A phenylalanine on a β-strand, just after a glycine-proline turn, lay at the centre of the site examined here. The target was a proteinase inhibitor I42 chagasin domain-containing protein from Flavobacteriaceae, possibly a single domain of it, and the binder was an antibody Fv. All structures and binding outcomes below came from prediction, and none was measured.

Target sequence: MLSIGLVTIGCGRPITKNDNGRIIELSEDDVFTIKLKEPVQSEYEWSIVSKNNHIKLTEPIIRNDTDISTEFTFEFKTVGTGEDFLKLVYTNGPFIKDSFELRVIVGTIGRIEANER

Starting Fv: VH: QVQLVQSGAEVKETGESLNISCKVSGNNFDSFWFSWVRQMPGNGLEWMGRIYPLNSKINYRPSFQGHVTISADKSTSTAYLQWRSLKASDTAMYYCARTPLYIVGEDFENGGIFIWGQGTMVTVSS VL: EIVMTQSPLTLPVTPGAPASISCRSSQSLVNVDGITVLDWYLQKPGQSPQLLIYLASNRGSGVPDRFSGSGSGTDFTLKISRVEAEDVGVYYCMQFLKLSDFGQGTRLEIK

Predicted starting complex, target first:
């Protein structure tokens, strides 16, 4: 039984740490962006640790450093119907500082526009 | 409880390929880093590289980059060290070891478990 | 590529006496979180290495309290308060900050 949740993320708005643990519902061939912002830390990086069958990166993970922060950008595209439990970790070798989780449901019923007609 | 059981001793010739294994008993194989360590006869320990099976991230010591391949198979809970073409200087004891994970901001009460395999002796002649 | 230098390379000790092994690194082993990323291992004759001390000063599970580690930055010490016959073997320090490097080893011998 599919659970249809309300997607509060508008078209083109990136997913951030505030969306940790949420469920998003997308159609095939949709794209979405995750942006994770950290204090400047040259030794730590965000990486994908989940096995995903229904989403894939469209380009290499983008790291953007400023004087006060580092931002990691993940660009995904949905591939085929199904469900992925996406998990990212913020690590430096054996040290883990943070994690991010997102349940991604990919359906065939067209685009999910829970907030729109 | 957790054990790292390595494949048996190997006697090989220069130029042959080799794949040695490290099978991990217990849970959460893919959630730990695994290292390979070389000990040449009469010498000390030398770190070769490591793998994080959960996402297949691999780090090599530069001197081993391109000479060996580190891999893992999550379905069998097994880490591998592979040579495409052995050299006589590859004669050594090879250990696998599980590296602890440390959650920053938490006490490290159980972070000191660094479990070693029994070793695999590789002898490369001629 | 952190050079790890141990001293002495051979340490003969009378049973019951204290022992001290030095390890020096070519650069600081303190990571961005303030954690000193240095371990000590013992390899007894004919055996795999075993963990003694992790993160400079924490005893591994089952390690007797006669073993202690100290130091920060680039200078580290492993101490054995009273050496026993079972302590014979080669002691290694190891950094895990940037990839990993072992020291040359210190062979502890009973005399």
């Amino acid at each position: 039984m599919l659970s249809i949740g309300l997607v509060t993320i508008g078209c083109g708005r990136p997913i951030t740490k505030n969306d940790n643990g949420r469920i998003i519902e997308l159609s095939e061939d949709d794209v979405f962006t995750i942006k994770l912002k950290e204090p400047v830390q040259s030794e730590y990086e965000w990486s994908i640790v989940s096995k995903n069958n229904h989403i894939k990166l469209t380009e290499p993970i983008i790291r953007n450093d400023t004087d006060i922060s580092t931002e990691f950008t993940f660009e995904f595209k949905t591939v085929g119907t199904g469900e992925d439990f996406l998990k990212l970790v913020y690590t430096n070798g054996p040290f883990i500082k943070d994690s991010f989780e997102l349940r991604v449901i990919v359906g065939t019923i067209g685009r999910i526009e829970a907030n729109e007609r | 409880q957790v054990q790292l059981v390595q494949s048996g001793a190997e006697v090989k010739e220069t130029g042959e390929s080799l794949n040695i294994s490290c099978k991990v008993s217990g849970n959460n194989f893919d959630s730990f880093w695994f290292s390979w360590v070389r000990q040449m006869p009469g010498n000390g320990l030398e770190w070769m590289g490591r793998i994080y099976p959960l996402n297949s991230k691999i780090n090599y010591r530069p001197s081993f980059q391109g000479h060996v391949t580190i891999s893992a198979d999550k379905s069998t809970s097994t880490a591998y060290l592979q040579w495409r073409s052995l050299k006589a200087s590859d004669t050594a004891m090879y250990y696998c070891a599980r590296t602890p994970l440390y959650i920053v901001g938490e006490d490290f009460e159980n972070g000191g478990i660094f479990i070693w395999g029994q070793g695999t002796m590789v002898t490369v002649s001629s | 590529e952190i050079v790890m230098t141990q001293s002495p390379l051979t340490l003969p000790v009378t049973p019951g006496a204290p022992a001290s092994i030095s390890c020096r690194s070519s650069q600081s082993l303190v990571n961005v979180d303030g954690i000193t990323v240095l371990d000590w291992y013992l390899q007894k004759p004919g055996q795999s290495p075993q963990l003694l001390i992790y993160l400079a000063s924490n005893r591994g599970s089952g390690v007797p309290d006669r073993f202690s580690g100290s130091g920060s930055g680039t200078d580290f010490t492993l101490k054995i308060s009273r050496v026993e016959a079972e302590d014979v073997g080669v002691y290694y320090c190891m950094q895990f900050l940037k990839l990993s490097d072992f020291g040359q080893g210190t062979r502890l011998e009973i005399k």

Antibody residues carry the prefix H: (heavy) or L: (light) and are numbered sequentially along each chain. Target residues have no prefix. Each design was made from, and compared with, the best one so far, called the template.

In the starting model, CDR-H3 ran alongside target residues Pro94 to Lys97, pairing with their backbone. The light chain met Pro94 and Phe95 and reached Glu43, Tyr44 and Lys97. In CDR-H2, H:Leu54 rested on Val49 and H:Lys57 formed a salt bridge with Glu45.

## Design 1

The changes H:Y102R/L:D33L were strongly disfavored by the calculation. H:Tyr102 in CDR-H3 had lain against Pro94 and Phe95, while L:Asp33 in CDR-L1 had hydrogen-bonded to Tyr44 and formed a salt bridge with Lys97. The variant could not be placed reliably. Putting a charge on a nonpolar patch and removing the partner of Lys97 were both plausible causes.

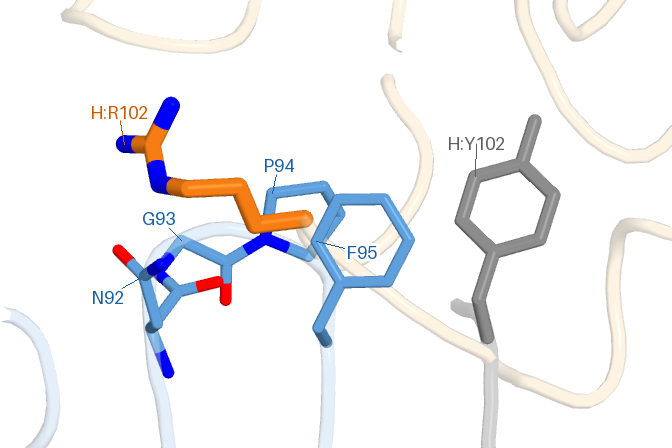
H:Y102R laid onto the template's pose near Gly93, Pro94 and Phe95, with the old side chain in gray, the new one in orange and target residues in blue. Only one of the repeated predictions is pictured each time, with dashes for its possible hydrogen bonds; the text follows the consensus of the predictions, so the two can differ.

## Design 2

With H:P100L/L:F96L, the design scored below the template. H:Pro100 had only grazed Pro94, whereas L:Phe96 in CDR-L3 had packed against it, and no dependable binding mode remained. Aromatic rings pair well with proline, so leucine may have been a poorer partner, although replacing H:Pro100 could also have loosened CDR-H3.

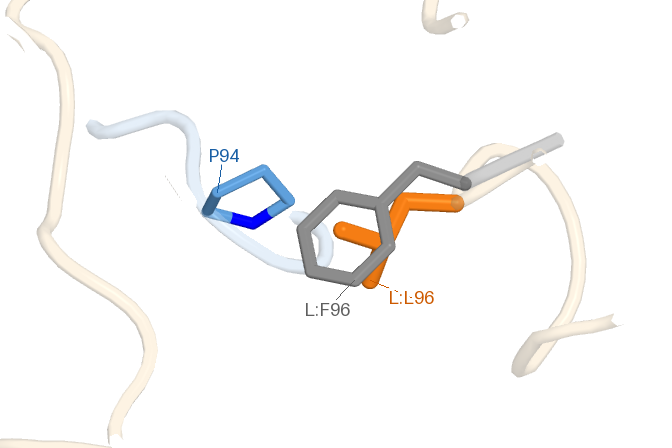
L:F96L beside target Pro94.

## Design 3

L:I35R/L:F96I made the antibody much less likely to bind, by the model. L:Ile35 had contacted Phe95 and L:Phe96 had contacted Pro94, and the variant's position was uncertain. Arginine probably suited the Phe95 ring poorly, and the aromatic partner of Pro94 was again missing, but the two effects could not be separated.

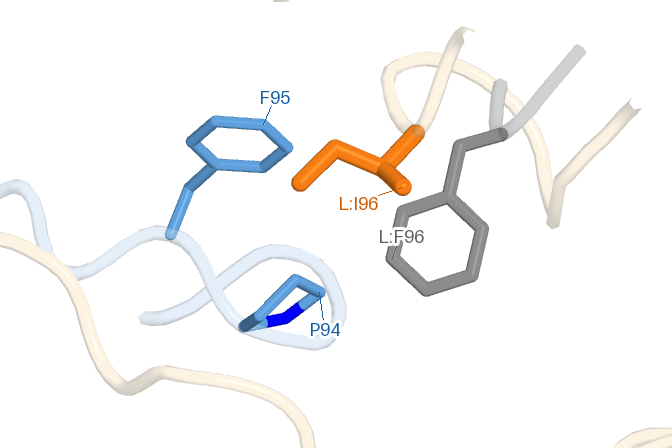
L:F96I with target Pro94 and Phe95.

## Design 4

The pair H:W33M/L:D33Y was predicted to be highly deleterious. H:Trp33 in CDR-H1 had rested on Gly93 and hydrogen-bonded to its backbone, and L:Asp33 had engaged Tyr44 and Lys97. No reliable complex emerged. Bulky, neutral tyrosine could not reproduce the salt bridge, which offered one explanation. The contribution of the methionine was unresolved.

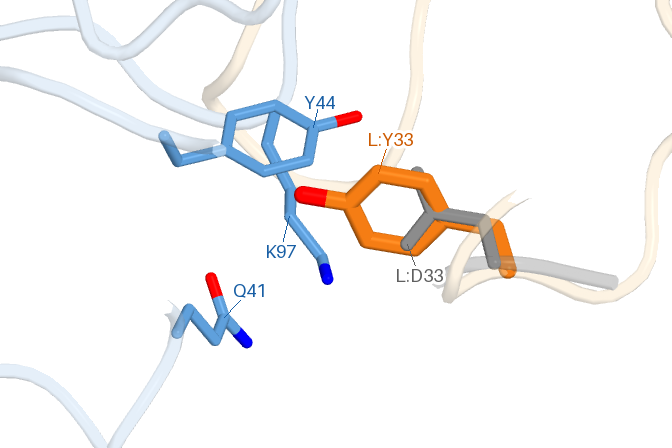
L:D33Y superimposed on the template's pose, with target Gln41, Tyr44 and Lys97.

## Design 5

The modelled interaction became much weaker with L:V32R/L:D33L. L:Val32 had sat against Glu43 and Tyr44, next to the polar contacts of L:Asp33. An arginine might in principle have paired with Glu43, but the model found no convincing arrangement. This was another large loss involving L:Asp33, suggesting that its carboxylate mattered, though a second change had accompanied it each time.

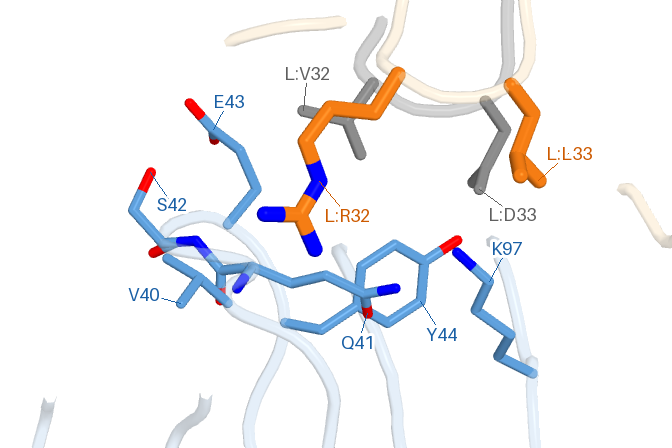
L:V32R/L:D33L overlaid on the template's pose near target Glu43, Tyr44 and Lys97.

## Design 6

The single change H:V104P was disfavored by the calculation. H:Val104 had touched Phe95, Ile96 and Lys97 and made a main-chain hydrogen bond with Ile96. With proline, the complex was no longer well defined. Proline lacks an amide hydrogen and restricts the backbone, so it probably disrupted the strand-like pairing with the target.

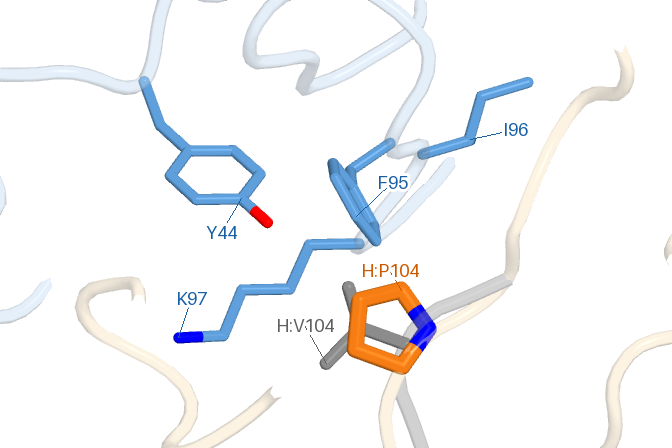
H:V104P among target Tyr44, Phe95, Ile96 and Lys97.

## Design 7

L:N58K scored above the template and was carried forward. Neither asparagine nor lysine at this CDR-L2 position made a persistent contact with the target, so direct contacts did not explain the gain.

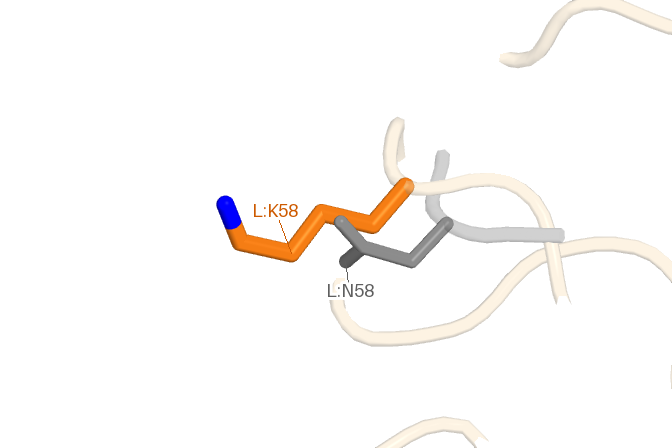
L:N58K, with no target residue near enough to be drawn.

## Design 8

Adding H:I103L/L:K98W to the new template was predicted to be deleterious. H:Ile103 had only brushed Ile96, and leucine packed against it more fully. L:Lys98 and its tryptophan replacement both lacked stable target contacts. The closer packing thus came with no net benefit, and the contacts left the loss unexplained.

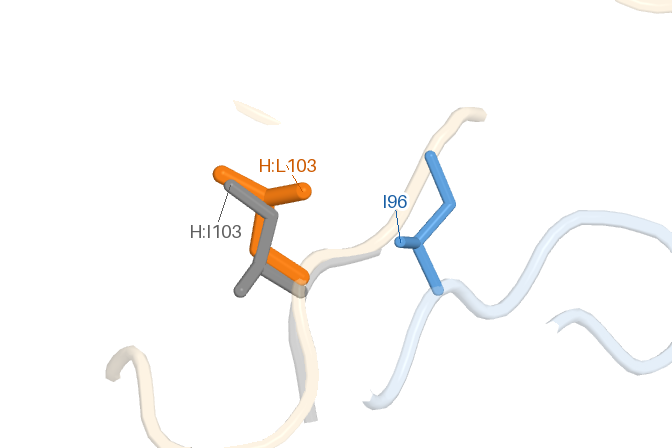
H:I103L next to target Ile96.

## Design 9

H:L101R/L:I35P scored far below the template. H:Leu101 had lain against Ile96 and L:Ile35 against Phe95, and the variant had no trustworthy placement. Both changes affected the hydrophobic centre of the interface, where arginine would be costly to bury and proline might have distorted CDR-L1.

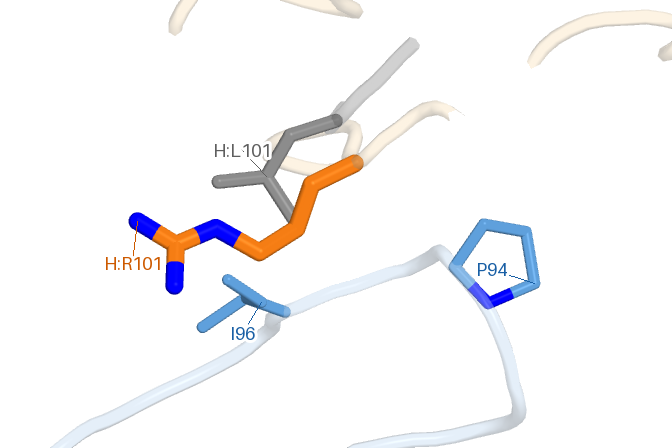
H:L101R near target Pro94 and Ile96.

## Design 10

On its own, H:L101D weakened the modelled interaction. Aspartate still contacted Ile96, as leucine had, so the difference probably lay in the nature of the contact. A carboxylate against an aliphatic side chain gives up water without gaining a polar partner.

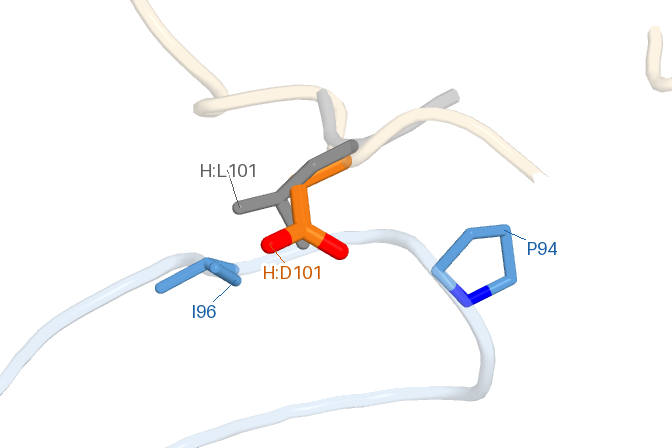
H:L101D near target Pro94 and Ile96.

## Design 11

The antibody carrying H:L54I/L:V37M was less likely to bind, by the model. H:Ile54 kept the contact with Val49, L:Met37 kept the one with Phe95, and H:Leu101 regained a contact with Pro94 seen in the starting model. The contacts alone did not account for the decline, though altered branching or length may have fitted less well.

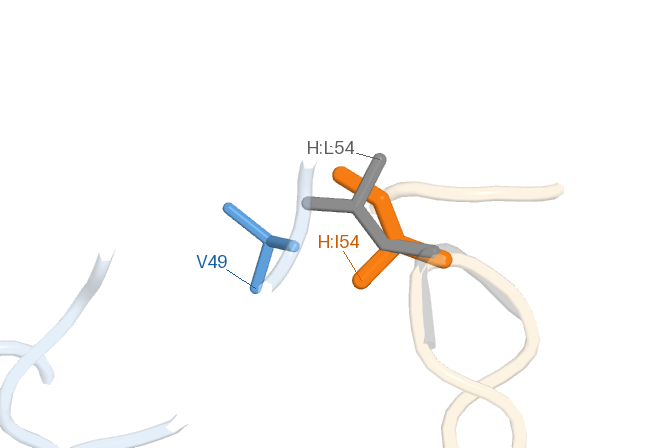
H:L54I beside target Val49.

## Design 12

The calculation strongly disfavored H:Y102M/L:L55V. H:Tyr102 had combined backbone hydrogen bonds to Pro94 and Ile96 with packing against Pro94 and Phe95, while L:Leu55 in CDR-L2 had been at the fringe of Phe95. The variant did not settle into a clear binding mode. Methionine can make the same backbone bonds, so poorer side-chain enclosure of Pro94 and Phe95 seemed the likelier cause.

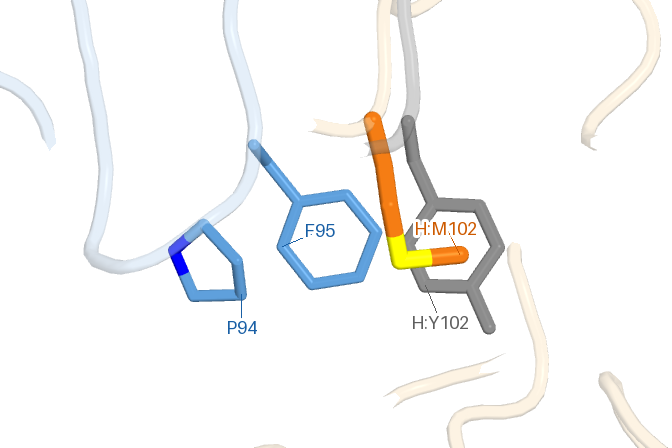
H:Y102M with target Pro94 and Phe95.

## Design 13

With H:Y52M/L:N31I, the modelled interaction was far weaker. H:Tyr52 had made only glancing contact with Val49, as had L:Asn31 with Phe95, yet the variant could not be positioned with confidence. Such light contacts did not explain so large a loss. One or both residues may have helped to shape their loops.

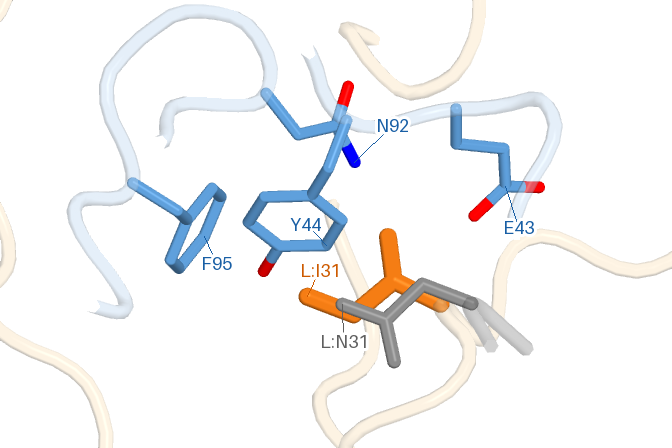
L:N31I among target Glu43, Tyr44, Asn92 and Phe95.

## Design 14

H:T99V was predicted to be neutral and was not retained. Valine packed against Pro94, which threonine had scarcely reached, but a hydrogen bond from H:Asn55 to Ser47 was lost elsewhere. The two effects may have cancelled.

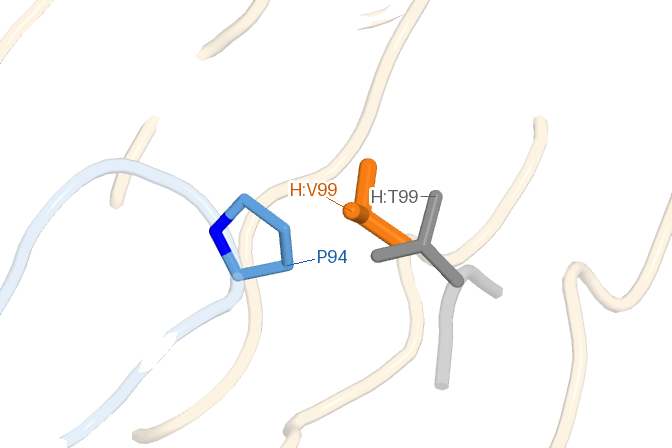
H:T99V beside target Pro94.

## Design 15

H:W33S/L:A56V was strongly favored by the calculation, and both changes joined L:N58K in the template. Serine gave up the packing and hydrogen bond that H:Trp33 had made with Gly93. In exchange, H:Tyr52 settled against Gly93 and Pro94, and H:Asn55 gained a hydrogen bond to Thr91. Neither L:Ala56 nor L:Val56 held a steady contact with the target.

Removing the large indole may have let CDR-H2 approach the turn, although an indirect effect of L:A56V could not be excluded. Tryptophan was evidently dispensable here, so the loss in design 4 more likely reflected L:D33Y or the particular fit of methionine.

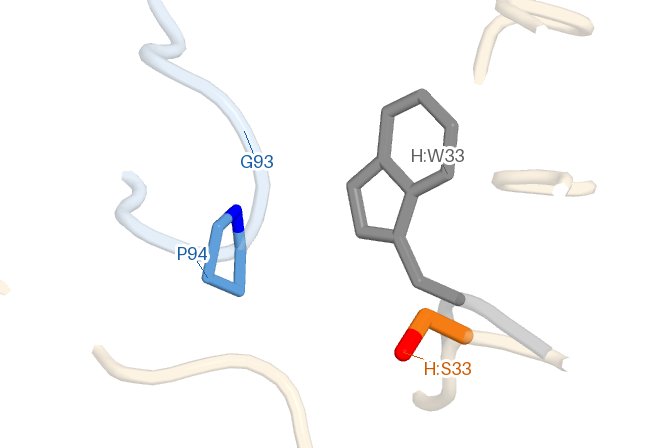
H:W33S near target Gly93 and Pro94.

## Design 16

H:N55D/H:Y102M scored below the updated template. H:Asn55 had hydrogen-bonded to Ser47 and Thr91, whereas aspartate, lacking the amide donor, only skimmed those residues and Val49. H:Met102 kept the backbone bonds and the Phe95 contact but lost the packing against Pro94, and H:Val104 no longer packed against Ile96. Either change could have been responsible. Unlike in design 12, methionine was compatible with a defined complex in this background.

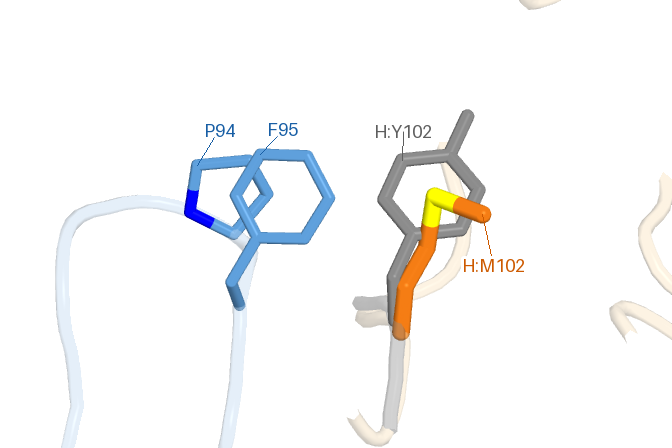
H:Y102M alongside target Pro94 and Phe95.

## Design 17

H:F108Y left the modelled interaction essentially unchanged, and the template was kept. H:Phe108 in CDR-H3 had rested against Phe95, while tyrosine made no lasting target contact, and the bond from H:Asn55 to Ser47 also disappeared. These contacts therefore appeared to contribute little in this setting.

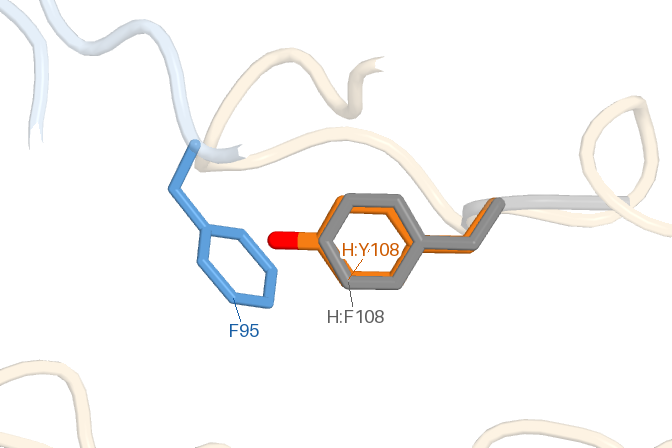
H:F108Y beside target Phe95.

## Resulting design and site preferences

The best design overall was design 15, which carried H:W33S/L:A56V/L:N58K. It scored far above the starting antibody, and its interface was predicted with confidence.

Final Fv: VH: QVQLVQSGAEVKETGESLNISCKVSGNNFDSFSFSWVRQMPGNGLEWMGRIYPLNSKINYRPSFQGHVTISADKSTSTAYLQWRSLKASDTAMYYCARTPLYIVGEDFENGGIFIWGQGTMVTVSS VL: EIVMTQSPLTLPVTPGAPASISCRSSQSLVNVDGITVLDWYLQKPGQSPQLLIYLVSKRGSGVPDRFSGSGSGTDFTLKISRVEAEDVGVYYCMQFLKLSDFGQGTRLEIK

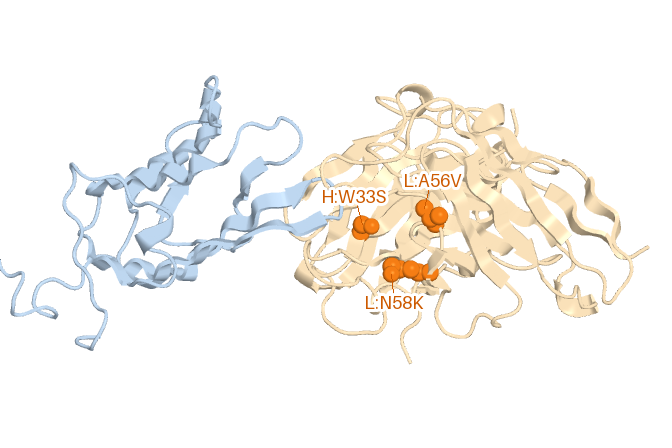
The whole final complex, with the target in pale blue, the antibody in pale orange and the side chains of H:W33S/L:A56V/L:N58K as orange spheres.

The predictions favored a binder that paired with the target backbone at Pro94 and Ile96 and surrounded that stretch with nonpolar side chains. H:Tyr102 and H:Val104 supplied the pairing, with aliphatic H:Leu101 against Pro94 and Ile96. The rings of H:Tyr102 and L:Phe96 covered Pro94 and Phe95, and compact L:Ile35 and L:Val37 flanked Phe95. Around this centre, the favored models placed complementary polar groups: acidic L:Asp33 at Tyr44 and Lys97, basic H:Lys57 at Glu45, and the amide of H:Asn55 at Ser47 and Thr91.

The predicted gains came from new side chains that made no steady target contact themselves. One was L:Lys58. The others were small H:Ser33 and L:Val56, introduced together, with which H:Tyr52 reached the Gly93-Pro94 turn.

Single changes argued against proline in place of H:Val104 and an acid in place of H:Leu101. Paired changes argued, less directly, against arginine in the hydrophobic centre, removal of the L:Asp33 carboxylate, and loss of the rings of H:Tyr52, H:Tyr102 or L:Phe96. Extra nonpolar contact did not by itself improve the predictions, which favored keeping the hydrophobic centre and its polar rim intact while apparently leaving room beside Gly93.